# Substitutions in a minibinder against an invasion associated locus B family protein

The target is an invasion associated locus B family protein from Sphingomonadales.

Target sequence: MLLRPHLLICALSLGSAAPVAAQQAVPAAPRTVAGASKFIQDMLTRGTAVAKPWPGFVRSSRITSVGVKGGCLVTLTLADKSALSVKLDQVVAIRPLYSANAPQASVEIKGGAQPYEGLDIFVGDNDAVRRVGDALEFMRQSCDPSAKTGF

Starting minibinder sequence: SSSSSSESSVARVKNLLIKFLRALEADDEDGIEERFEQLLQAYRDPELRRAFYQIEAEDPKLYQAIIRRFRRYRRRKRARQQ

Predicted complex (target, then binder):
């Protein structure tokens, strides 16, 4: 009856459950081009990542190393010693292609990989696809060529 | 269903690849160009593109036969257009 001290429980849970509590859990570290580049290099060189350009009759191959130049040129060296280059400022879209069969999940990159129209990067599972896709998109947005300063 | 669409996609793509190879073997320029355009359109669909990747892994001889003949076709076409 007058012992509803538990209404304060409802108030505290409503206020704290909204935005503030989640805010501290989300940003572990600020996003930087250097951090995204290192993340991409680490994720794609774990030994199981595969790059498949399209269209074309080029054999896909395991990625053995990743070079990033200026934050905007990503070069994938493949196990057969060939290389695929992605110019992030020429990329049209980066899209996660999730799959219930997780090994078939890929990061789709449209444009920026001449002479190919696109590139699929297979990273082993849907969460890895999401994270790699997010890092590449952050790097792509940081490569805005229209940010030139005139004088 | 998803499983039958996967088998259907592999069968569709393999049929496209075989038709492309047949056009290359016949040196049929109009047929080669038509079938190549069909392959390009199929590659733009992620589901069919996965079927291409699966066939490449399972039947590399088909891919190698296409690659050899398509490169030869491209060389001849460039020489005529010089």
């Amino acid at each position: 009856m007058l012992l509803r001290p538990h209404l304060l429980i409802c108030a505290l849970s409503l206020g704290s459950a909204a935005p503030v509590a989640a805010q501290q859990a989300v940003p572990a570290a600020p996003r930087t081009v250097a951090g995204a580049s290192k993340f991409i290099q680490d994720m794609l060189t774990r030994g199981t990542a595969v790059a498949k350009p399209w269209p074309g009759f080029v054999r896909s191959s395991r990625i053995t190393s990743v070079g990033v130049k200026g934050g905007c040129l990503v070069t994938l060296t493949l196990a057969d010693k060939s290389a695929l280059s992605v110019k992030l400022d020429q990329v049209v879209a980066i899209r996660p292609l999730y799959s219930a069969n997780a090994p078939q999940a890929s990061v789709e990159i449209k444009g920026g990989a001449q002479p190919y129209e696109g590139l699929d990067i297979f990273v082993g599972d849907n969460d890895a696809v999401r994270r790699v896709g997010d890092a590449l998109e952050f790097m792509r947005q940081s490569c805005d060529p229209s940010a030139k300063t005139g004088f | 269903s998803s499983s039958s669409s996967s088998e259907s996609s592999v069968a569709r793509v393999k049929n496209l690849l075989i038709k492309f190879l047949r056009a290359l073997e016949a040196d049929d320029e109009d047929g080669i160009e038509e079938r190549f355009e069909q392959l390009l359109q199929a590659y733009r669909d992620p589901e069919l593109r996965r079927a291409f990747y699966q066939i490449e892994a399972e039947d590399p001889k088909l891919y190698q036969a296409i690659i050899r003949r398509f490169r030869r076709y491209r060389r001849r076409k460039r020489a005529r257009q010089q």

All structures and binding changes described here are computational predictions, not experimental observations.

## Binder helix 4 near target Arg59

The first candidate carries p.Gln64Glu in binder helix 4. With this substitution in place, the binder is predicted to bind about as before. Gln64 only grazes target Arg59, whereas the negatively charged glutamate forms a salt bridge with it. The cost of taking water away from both charges may offset their attraction. The starting design remains the incumbent, the best design so far and the basis for the next candidate.

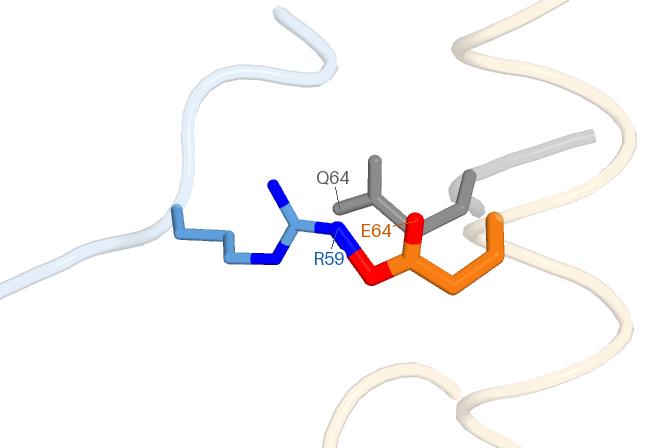
Binder p.Gln64Glu beside target Arg59, with the old side chain in gray, the new one in orange and the target in blue. Only one of the repeated predictions is pictured each time, with dashes for its possible hydrogen bonds; the discussion ignores those that don't recur across predictions.

## Binder helix 3 and the target's strands

Next, p.Tyr53Asp in helix 3 accompanies p.Ile66Val in helix 4. The modelled grip on the target is far looser than before. In the incumbent, Tyr53 lies against target Lys52, Asp120 and Phe122 and hydrogen-bonds to Asp120, while binder Ile66 touches target Phe57. The candidate cannot be placed reliably. Losing the ring and bringing a negative charge near target Asp120 are plausible causes, but the pair does not separate their effect from that of p.Ile66Val. Neither substitution is kept.

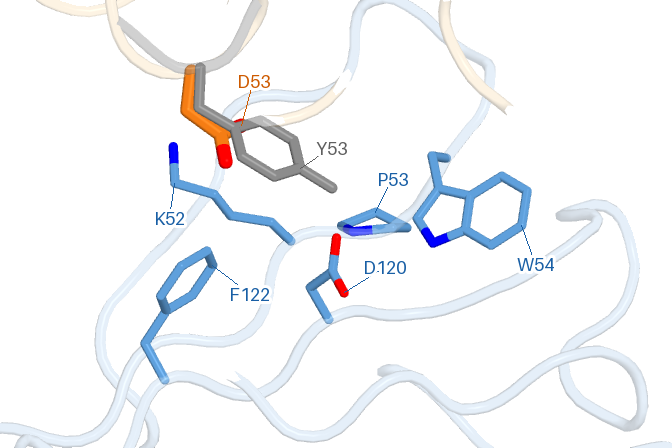
Binder p.Tyr53Asp, laid onto the earlier pose, near target Lys52, Asp120 and Phe122.

For the candidate combining p.Arg49Lys in helix 3 with p.Ile66Thr in helix 4, predicted affinity declines sharply. Binder Arg49 rests on target Trp54 and forms salt bridges with target Glu108 and Asp120; the variant has no dependable pose to compare. Lysine keeps the charge but lacks arginine's flat, branched tip, and threonine puts a polar group where Ile66 meets target Phe57. Either could be responsible, and both are dropped.

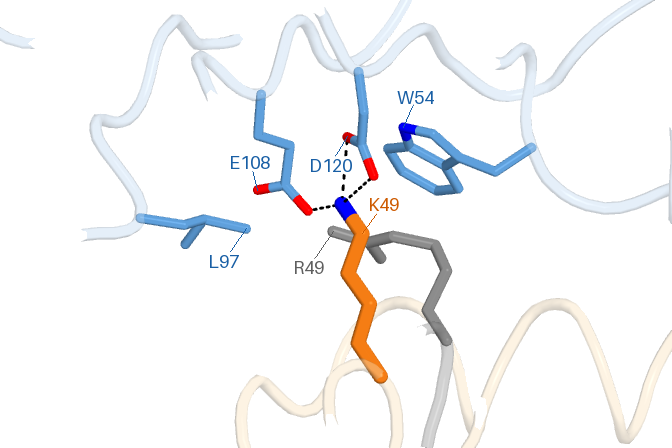
Binder p.Arg49Lys with target Trp54, Leu97, Glu108 and Asp120.

The computation for p.Arg49Pro alone gives far weaker binding. No convincing complex emerges. Proline cannot pair with target Glu108 or Asp120, and it lacks the backbone hydrogen that helps hold a helix together. Both the lost contacts and a distortion of helix 3 may contribute. The incumbent stands.

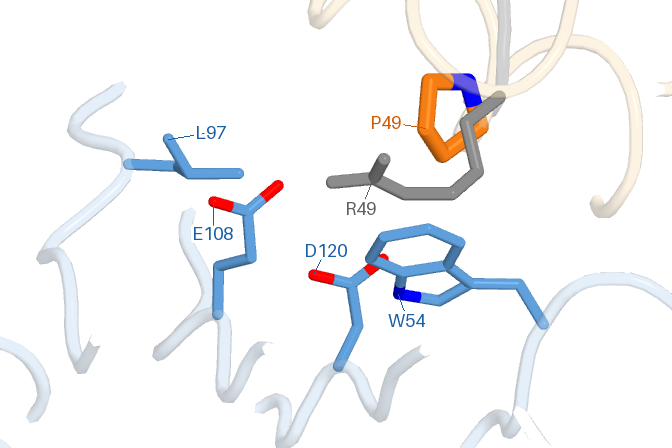
Binder p.Arg49Pro, overlaid on the earlier pose, facing target Trp54, Glu108 and Asp120.

Once p.Arg49Val is introduced, the binder is predicted to bind far more loosely. Its placement is again uncertain. Valine keeps an ordinary backbone but is short and uncharged, which suggests that losing arginine's reach and charge is costly even without proline's backbone constraint. Binder Arg49 stays.

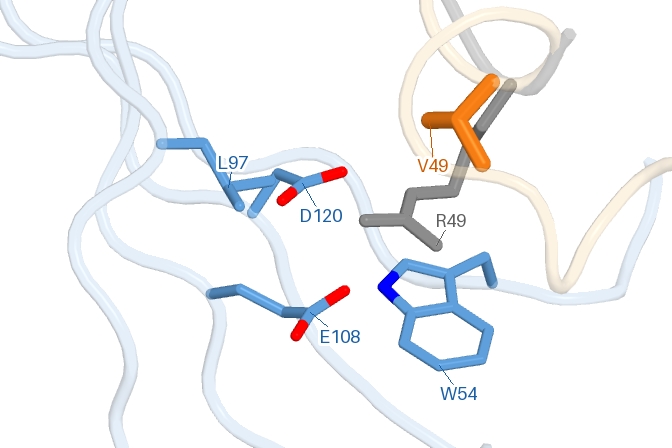
Binder p.Arg49Val, set onto the earlier pose, with target Trp54, Glu108 and Asp120.

## Binder helices 2 and 3, at and behind the contact surface

The next substitution is p.Phe36Ala in helix 2. This candidate's predicted grip is tighter than before, and it becomes the incumbent. Neither side chain at position 36 holds a steady contact with the target. Elsewhere, binder Ile67 gains contact with target Gly56, while binder Leu17, Phe20 and Tyr63 leave target Phe57. Removing a bulky ring may let the helices settle differently, but the contacts do not explain the gain.

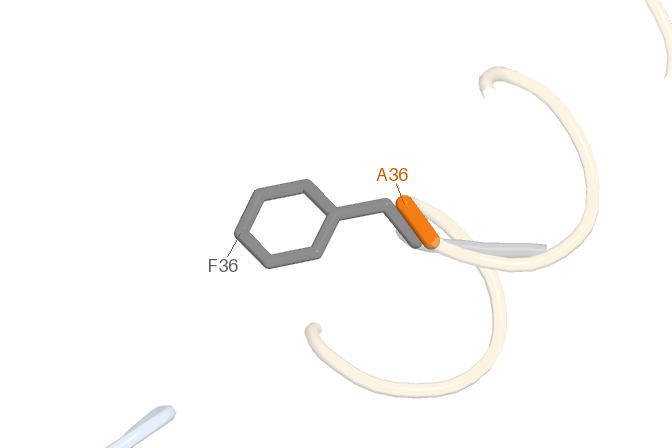
Binder p.Phe36Ala, with no target residue close enough to be drawn.

For p.Arg49Asn with p.Glu56Leu, both in helix 3, computed affinity declines steeply. The candidate has no reliable pose. Neutral asparagine cannot reproduce the salt bridges of binder Arg49, and leucine replaces a glutamate that only brushes target Phe57, Arg59 and Ser60. The single substitutions at position 49 make the lost arginine the likelier cause, though leucine's share is unknown. Both are discarded.

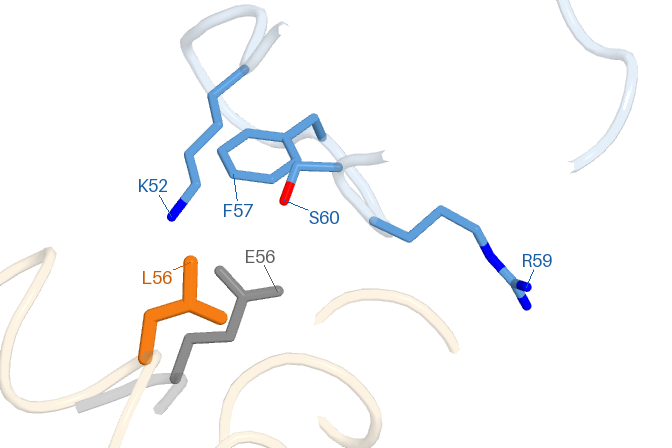
Binder p.Glu56Leu, laid onto the earlier pose, near target Lys52, Phe57, Arg59 and Ser60.

Modelling p.Arg50Tyr in helix 3 gives much weaker binding. Arg50 hydrogen-bonds to the backbone of target Leu97. Tyrosine instead lies against target Leu97 and Phe122 and hydrogen-bonds to target Ser106 and the Gln104 backbone. Meanwhile, binder Tyr43 and Ile67 lose their packing against target Gly56, and Ile67 meets target Phe57. The new contacts apparently fail to make up for the lost arginine or the altered fit at that loop. The incumbent is unchanged.

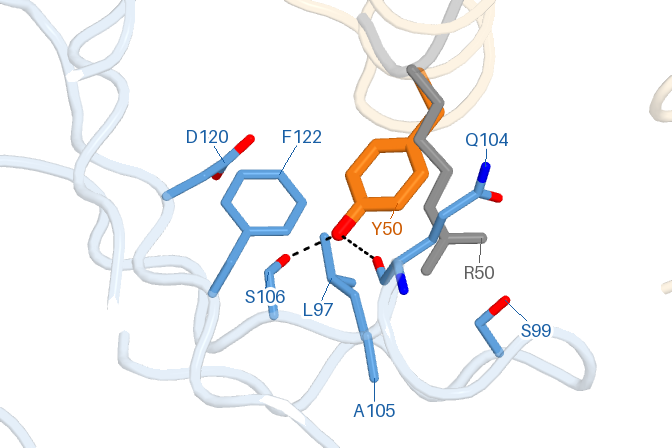
Binder p.Arg50Tyr among target Leu97, Gln104, Ser106 and Phe122.

With p.Arg50Ile and p.Tyr53Gln together in helix 3, the binder is expected to bind far more loosely. The model finds no trustworthy arrangement. Isoleucine's side chain cannot hydrogen-bond to the target Leu97 backbone, and glutamine has no ring to lay against target Lys52 and Phe122. Either loss could matter, and neither substitution goes forward.

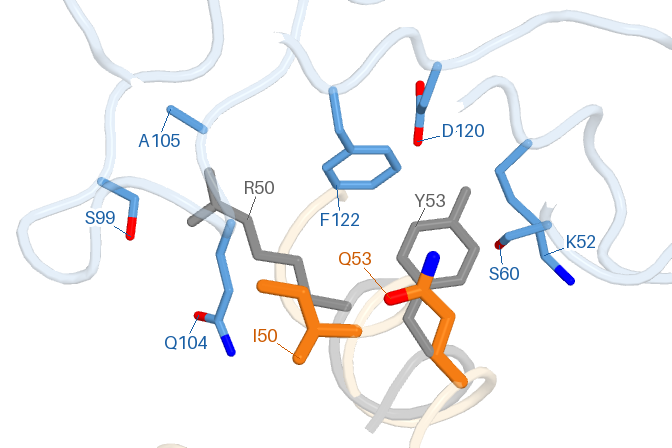
Binder p.Arg50Ile and p.Tyr53Gln with target Lys52, Gln104, Asp120 and Phe122.

## Around the target loop from Trp54 to Ser60

The p.Phe52Trp candidate enlarges an aromatic side chain in helix 3. Its modelled grip is about as tight as before. Neither ring touches the target consistently, which may explain the tolerance. Binder Tyr43 trades contact with target Gly56 for Trp54, and binder Ile67 gains target Phe57, with no net benefit. The incumbent keeps Phe52.

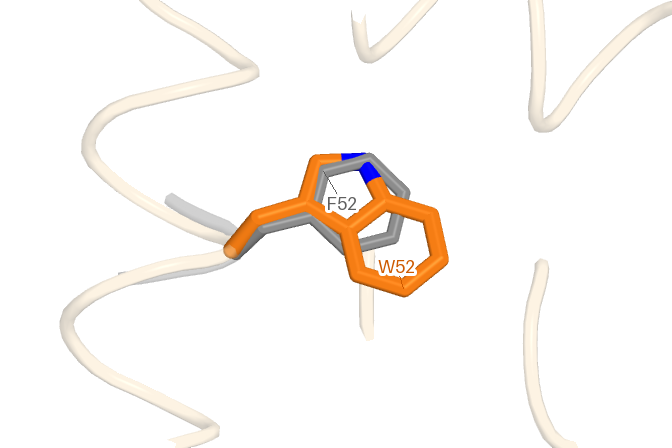
Binder p.Phe52Trp, with no target residue near enough to appear.

For p.Ile67Val in helix 4, predicted affinity declines. Ile67 sits against target Gly56 and Val58, whereas the shorter valine meets target Phe57. Binder Leu39 and Tyr43 also gain contact with that ring, and binder Arg44 settles against target Glu117. Isoleucine's extra carbon may provide a fit along the loop that these additions cannot replace. Ile67 is retained.

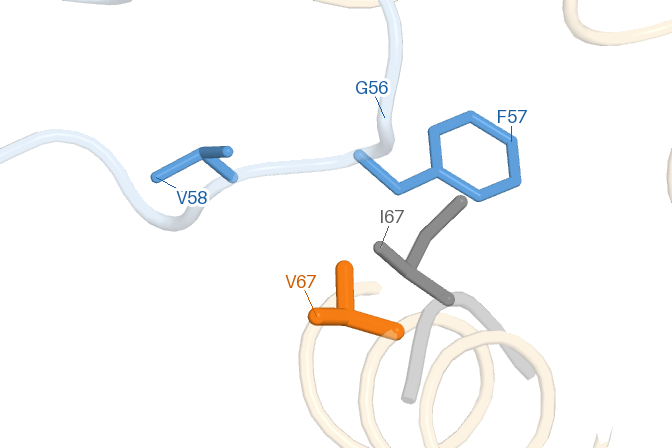
Binder p.Ile67Val beside target Gly56, Phe57 and Val58.

The computed result for p.Arg44Leu in helix 2 is far weaker binding. Arg44 forms a salt bridge with target Glu117. Leucine touches target Trp54 and Glu117 but offers the acid no countercharge, a likely reason for the loss. Binder Ile67 also leaves target Gly56. A new salt bridge from binder Glu56 to target Lys52, and packing of binder Ile67 and Phe70 against target Phe57, do not compensate. The substitution is dropped.

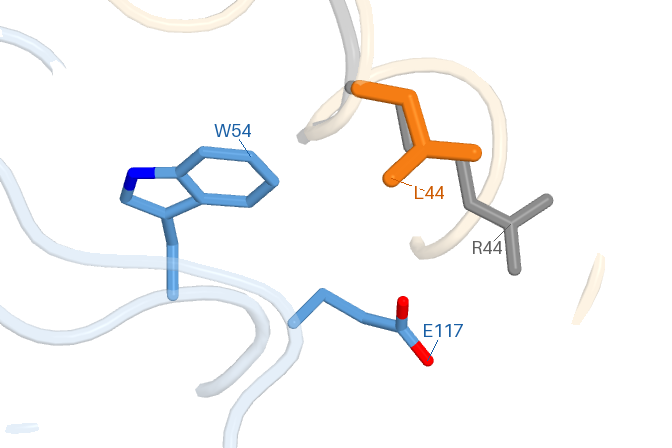
Binder p.Arg44Leu with target Trp54 and Glu117.

Once p.Tyr43Ser is made in helix 2, the binder is predicted to bind more tightly. Tyr43 rests on target Pro55 and Gly56; serine contacts target Pro55 and Phe57 and hydrogen-bonds to the Gly56 backbone. The pose shifts, bringing binder Leu39 against target Phe57 and binder Arg44 against target Pro55 and Glu117, while binder Ile67 leaves target Gly56. The small polar side chain probably lets helix 2 approach the loop more closely. The new incumbent carries p.Phe36Ala and p.Tyr43Ser.

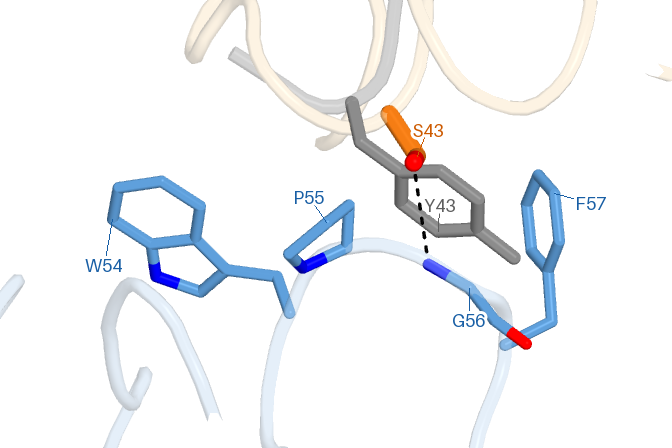
Binder p.Tyr43Ser against target Trp54, Pro55, Gly56 and Phe57.

The p.Arg49Tyr candidate alters helix 3. Its predicted grip is far looser than before. No credible pose is obtained. A tyrosine ring could in principle lie against target Trp54 as arginine does, but it cannot form salt bridges with target Glu108 and Asp120. Bulk alone therefore seems insufficient here, and the incumbent holds.

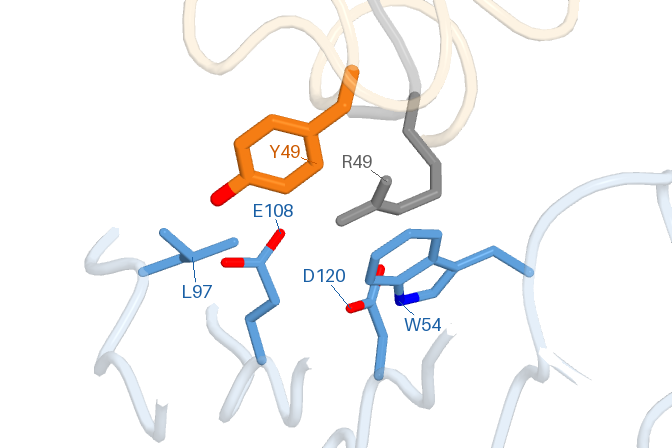
Binder p.Arg49Tyr, superimposed on the earlier pose, near target Trp54, Glu108 and Asp120.

## Binder helices 3 and 4 around target Phe57

For p.Phe52Trp in helix 3 with p.Phe70Tyr in helix 4, modelled affinity declines. Binder Phe52 now touches target Phe57, as does its replacement. Binder Phe70 lies against target Gly56 and Phe57, but Tyr70 makes no lasting contact. In a shifted pose, binder Leu17 and Phe20 reach target Phe57, and binder Pro46 meets target Leu97. Binder Ser43 loses target Phe57, and binder Arg44 loses its packing against target Pro55 and Glu117. The decline cannot be assigned to one substitution, and neither is kept.

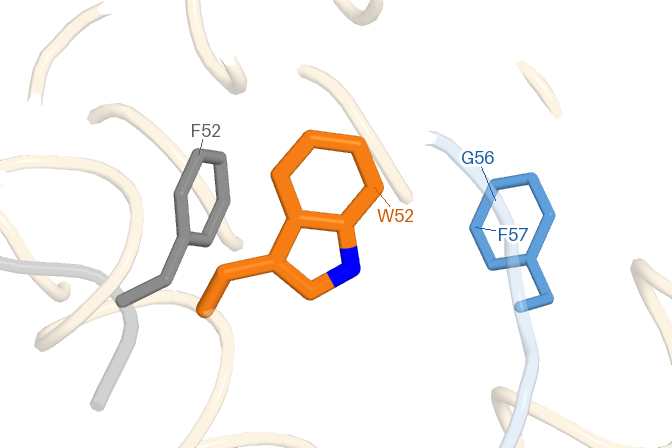
Binder p.Phe52Trp beside target Gly56 and Phe57.

The calculation for p.Gln64Asp with p.Phe70Tyr, both in helix 4, gives tighter binding. Gln64 has no stable partner on the target, whereas Asp64 forms a salt bridge with target Arg59. Tyr70 keeps its predecessor's contact with target Phe57, though not with Gly56. The pose shifts: binder Leu17 and Phe20 gain target Phe57, binder Leu40 meets target Glu117, and binder Ser43 and Arg44 lose the same packing as in the preceding candidate. The salt bridge may help, but glutamate made one earlier without benefit, and neither substitution is tested alone. Both enter the incumbent.

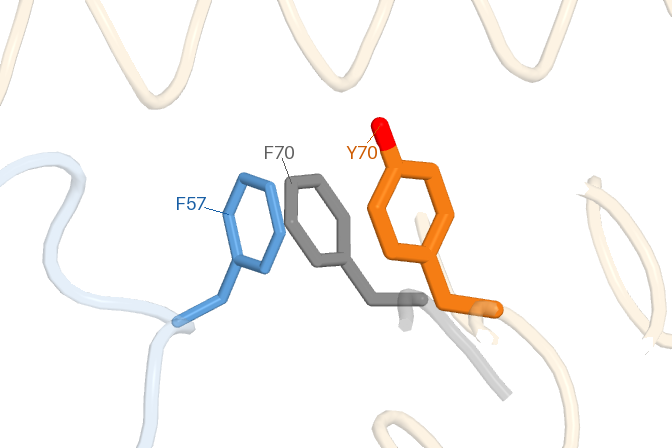
Binder p.Phe70Tyr beside target Phe57, with the old binder laid onto the new pose.

With p.Ile66Val alone in helix 4, the binder is predicted to bind more loosely. Both side chains merely skim target Phe57, so direct contact does not explain the difference. Binder Leu17 loses target Phe57 and binder Leu40 loses target Glu117, although binder Ser43 gains a hydrogen bond to the target Trp54 backbone. Isoleucine may support the arrangement of the helices, and it stays.

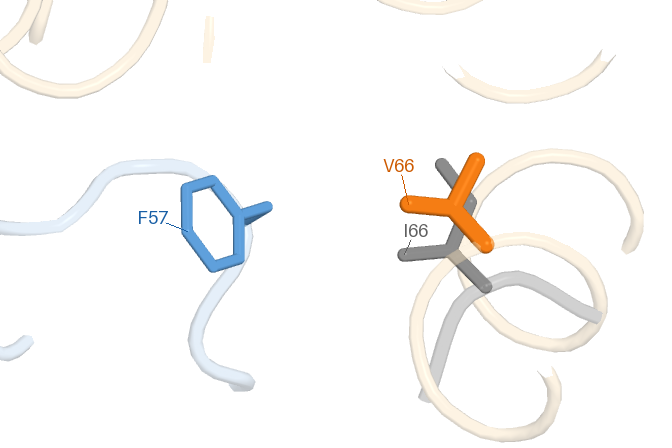
Binder p.Ile66Val near target Phe57.

## Binder helix 3 near target Phe122

The p.Tyr53Phe substitution removes a hydroxyl group from helix 3. The candidate's computed grip is essentially no tighter or looser than before. Tyr53 lies against target Lys52 and Phe122, and phenylalanine against target Val50 and Phe122. In this design the ring seems to matter more than the hydroxyl. The incumbent keeps Tyr53.

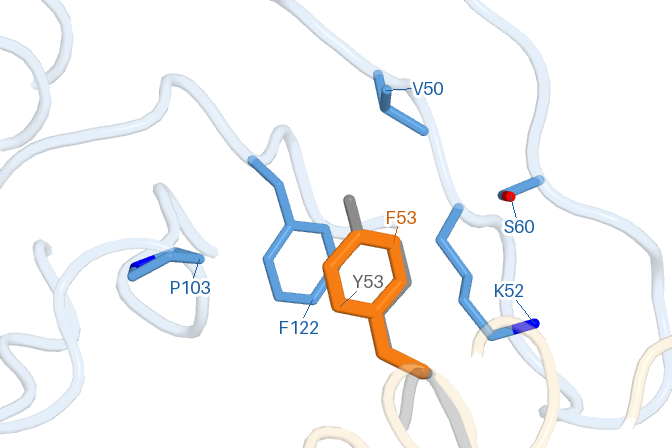
Binder p.Tyr53Phe with target Val50, Lys52 and Phe122.

## The whole interface

The best design carries p.Phe36Ala, p.Tyr43Ser, p.Gln64Asp and p.Phe70Tyr. Its predicted binding is far better than that of the starting design, and its interface is modelled with confidence.

Final minibinder sequence: SSSSSSESSVARVKNLLIKFLRALEADDEDGIEERAEQLLQASRDPELRRAFYQIEAEDPKLYDAIIRRYRRYRRRKRARQQ

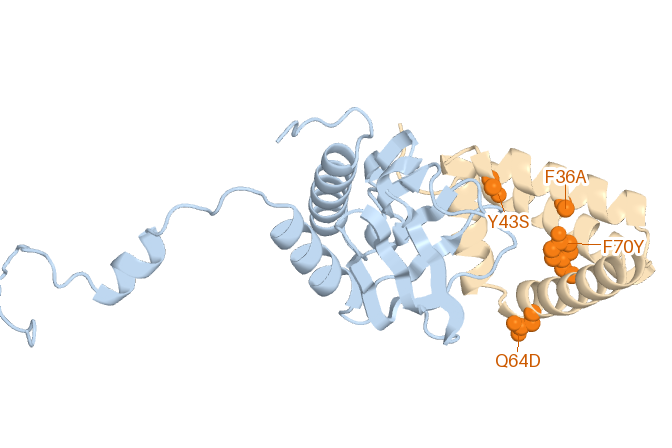
The final complex, with the target in pale blue, the binder in pale orange and the side chains that differ from the start as orange spheres.

The predictions favor arginine at binder positions 44, 49 and 50. Arg44 pairs with target Glu117, Arg49 spans target Trp54, Glu108 and Asp120 despite the like charge of nearby target Arg95, and Arg50 hydrogen-bonds to the target backbone at Leu97 and Tyr98. Every candidate replacing one of them fares far worse, even when new contacts appear. Binder position 53 appears to need an aromatic ring against target Phe122, although the nonaromatic alternatives occur only in paired substitutions.

At the target loop, the predictions favor hydrophobic and aromatic side chains around Phe57, supplied by binder Leu17, Phe20, Leu39, Tyr63 and Tyr70. They also favor a small hydrogen-bonding residue at binder position 43, facing the target Gly56 backbone, and alanine over phenylalanine at position 36, away from direct contact. Binder Glu56 and Asp64 complement target Lys52 and Arg59, though Asp64 shows a benefit only together with Tyr70. The changes to avoid are replacing the interface arginines, removing the ring at position 53, and shortening binder Ile66 or Ile67 to valine.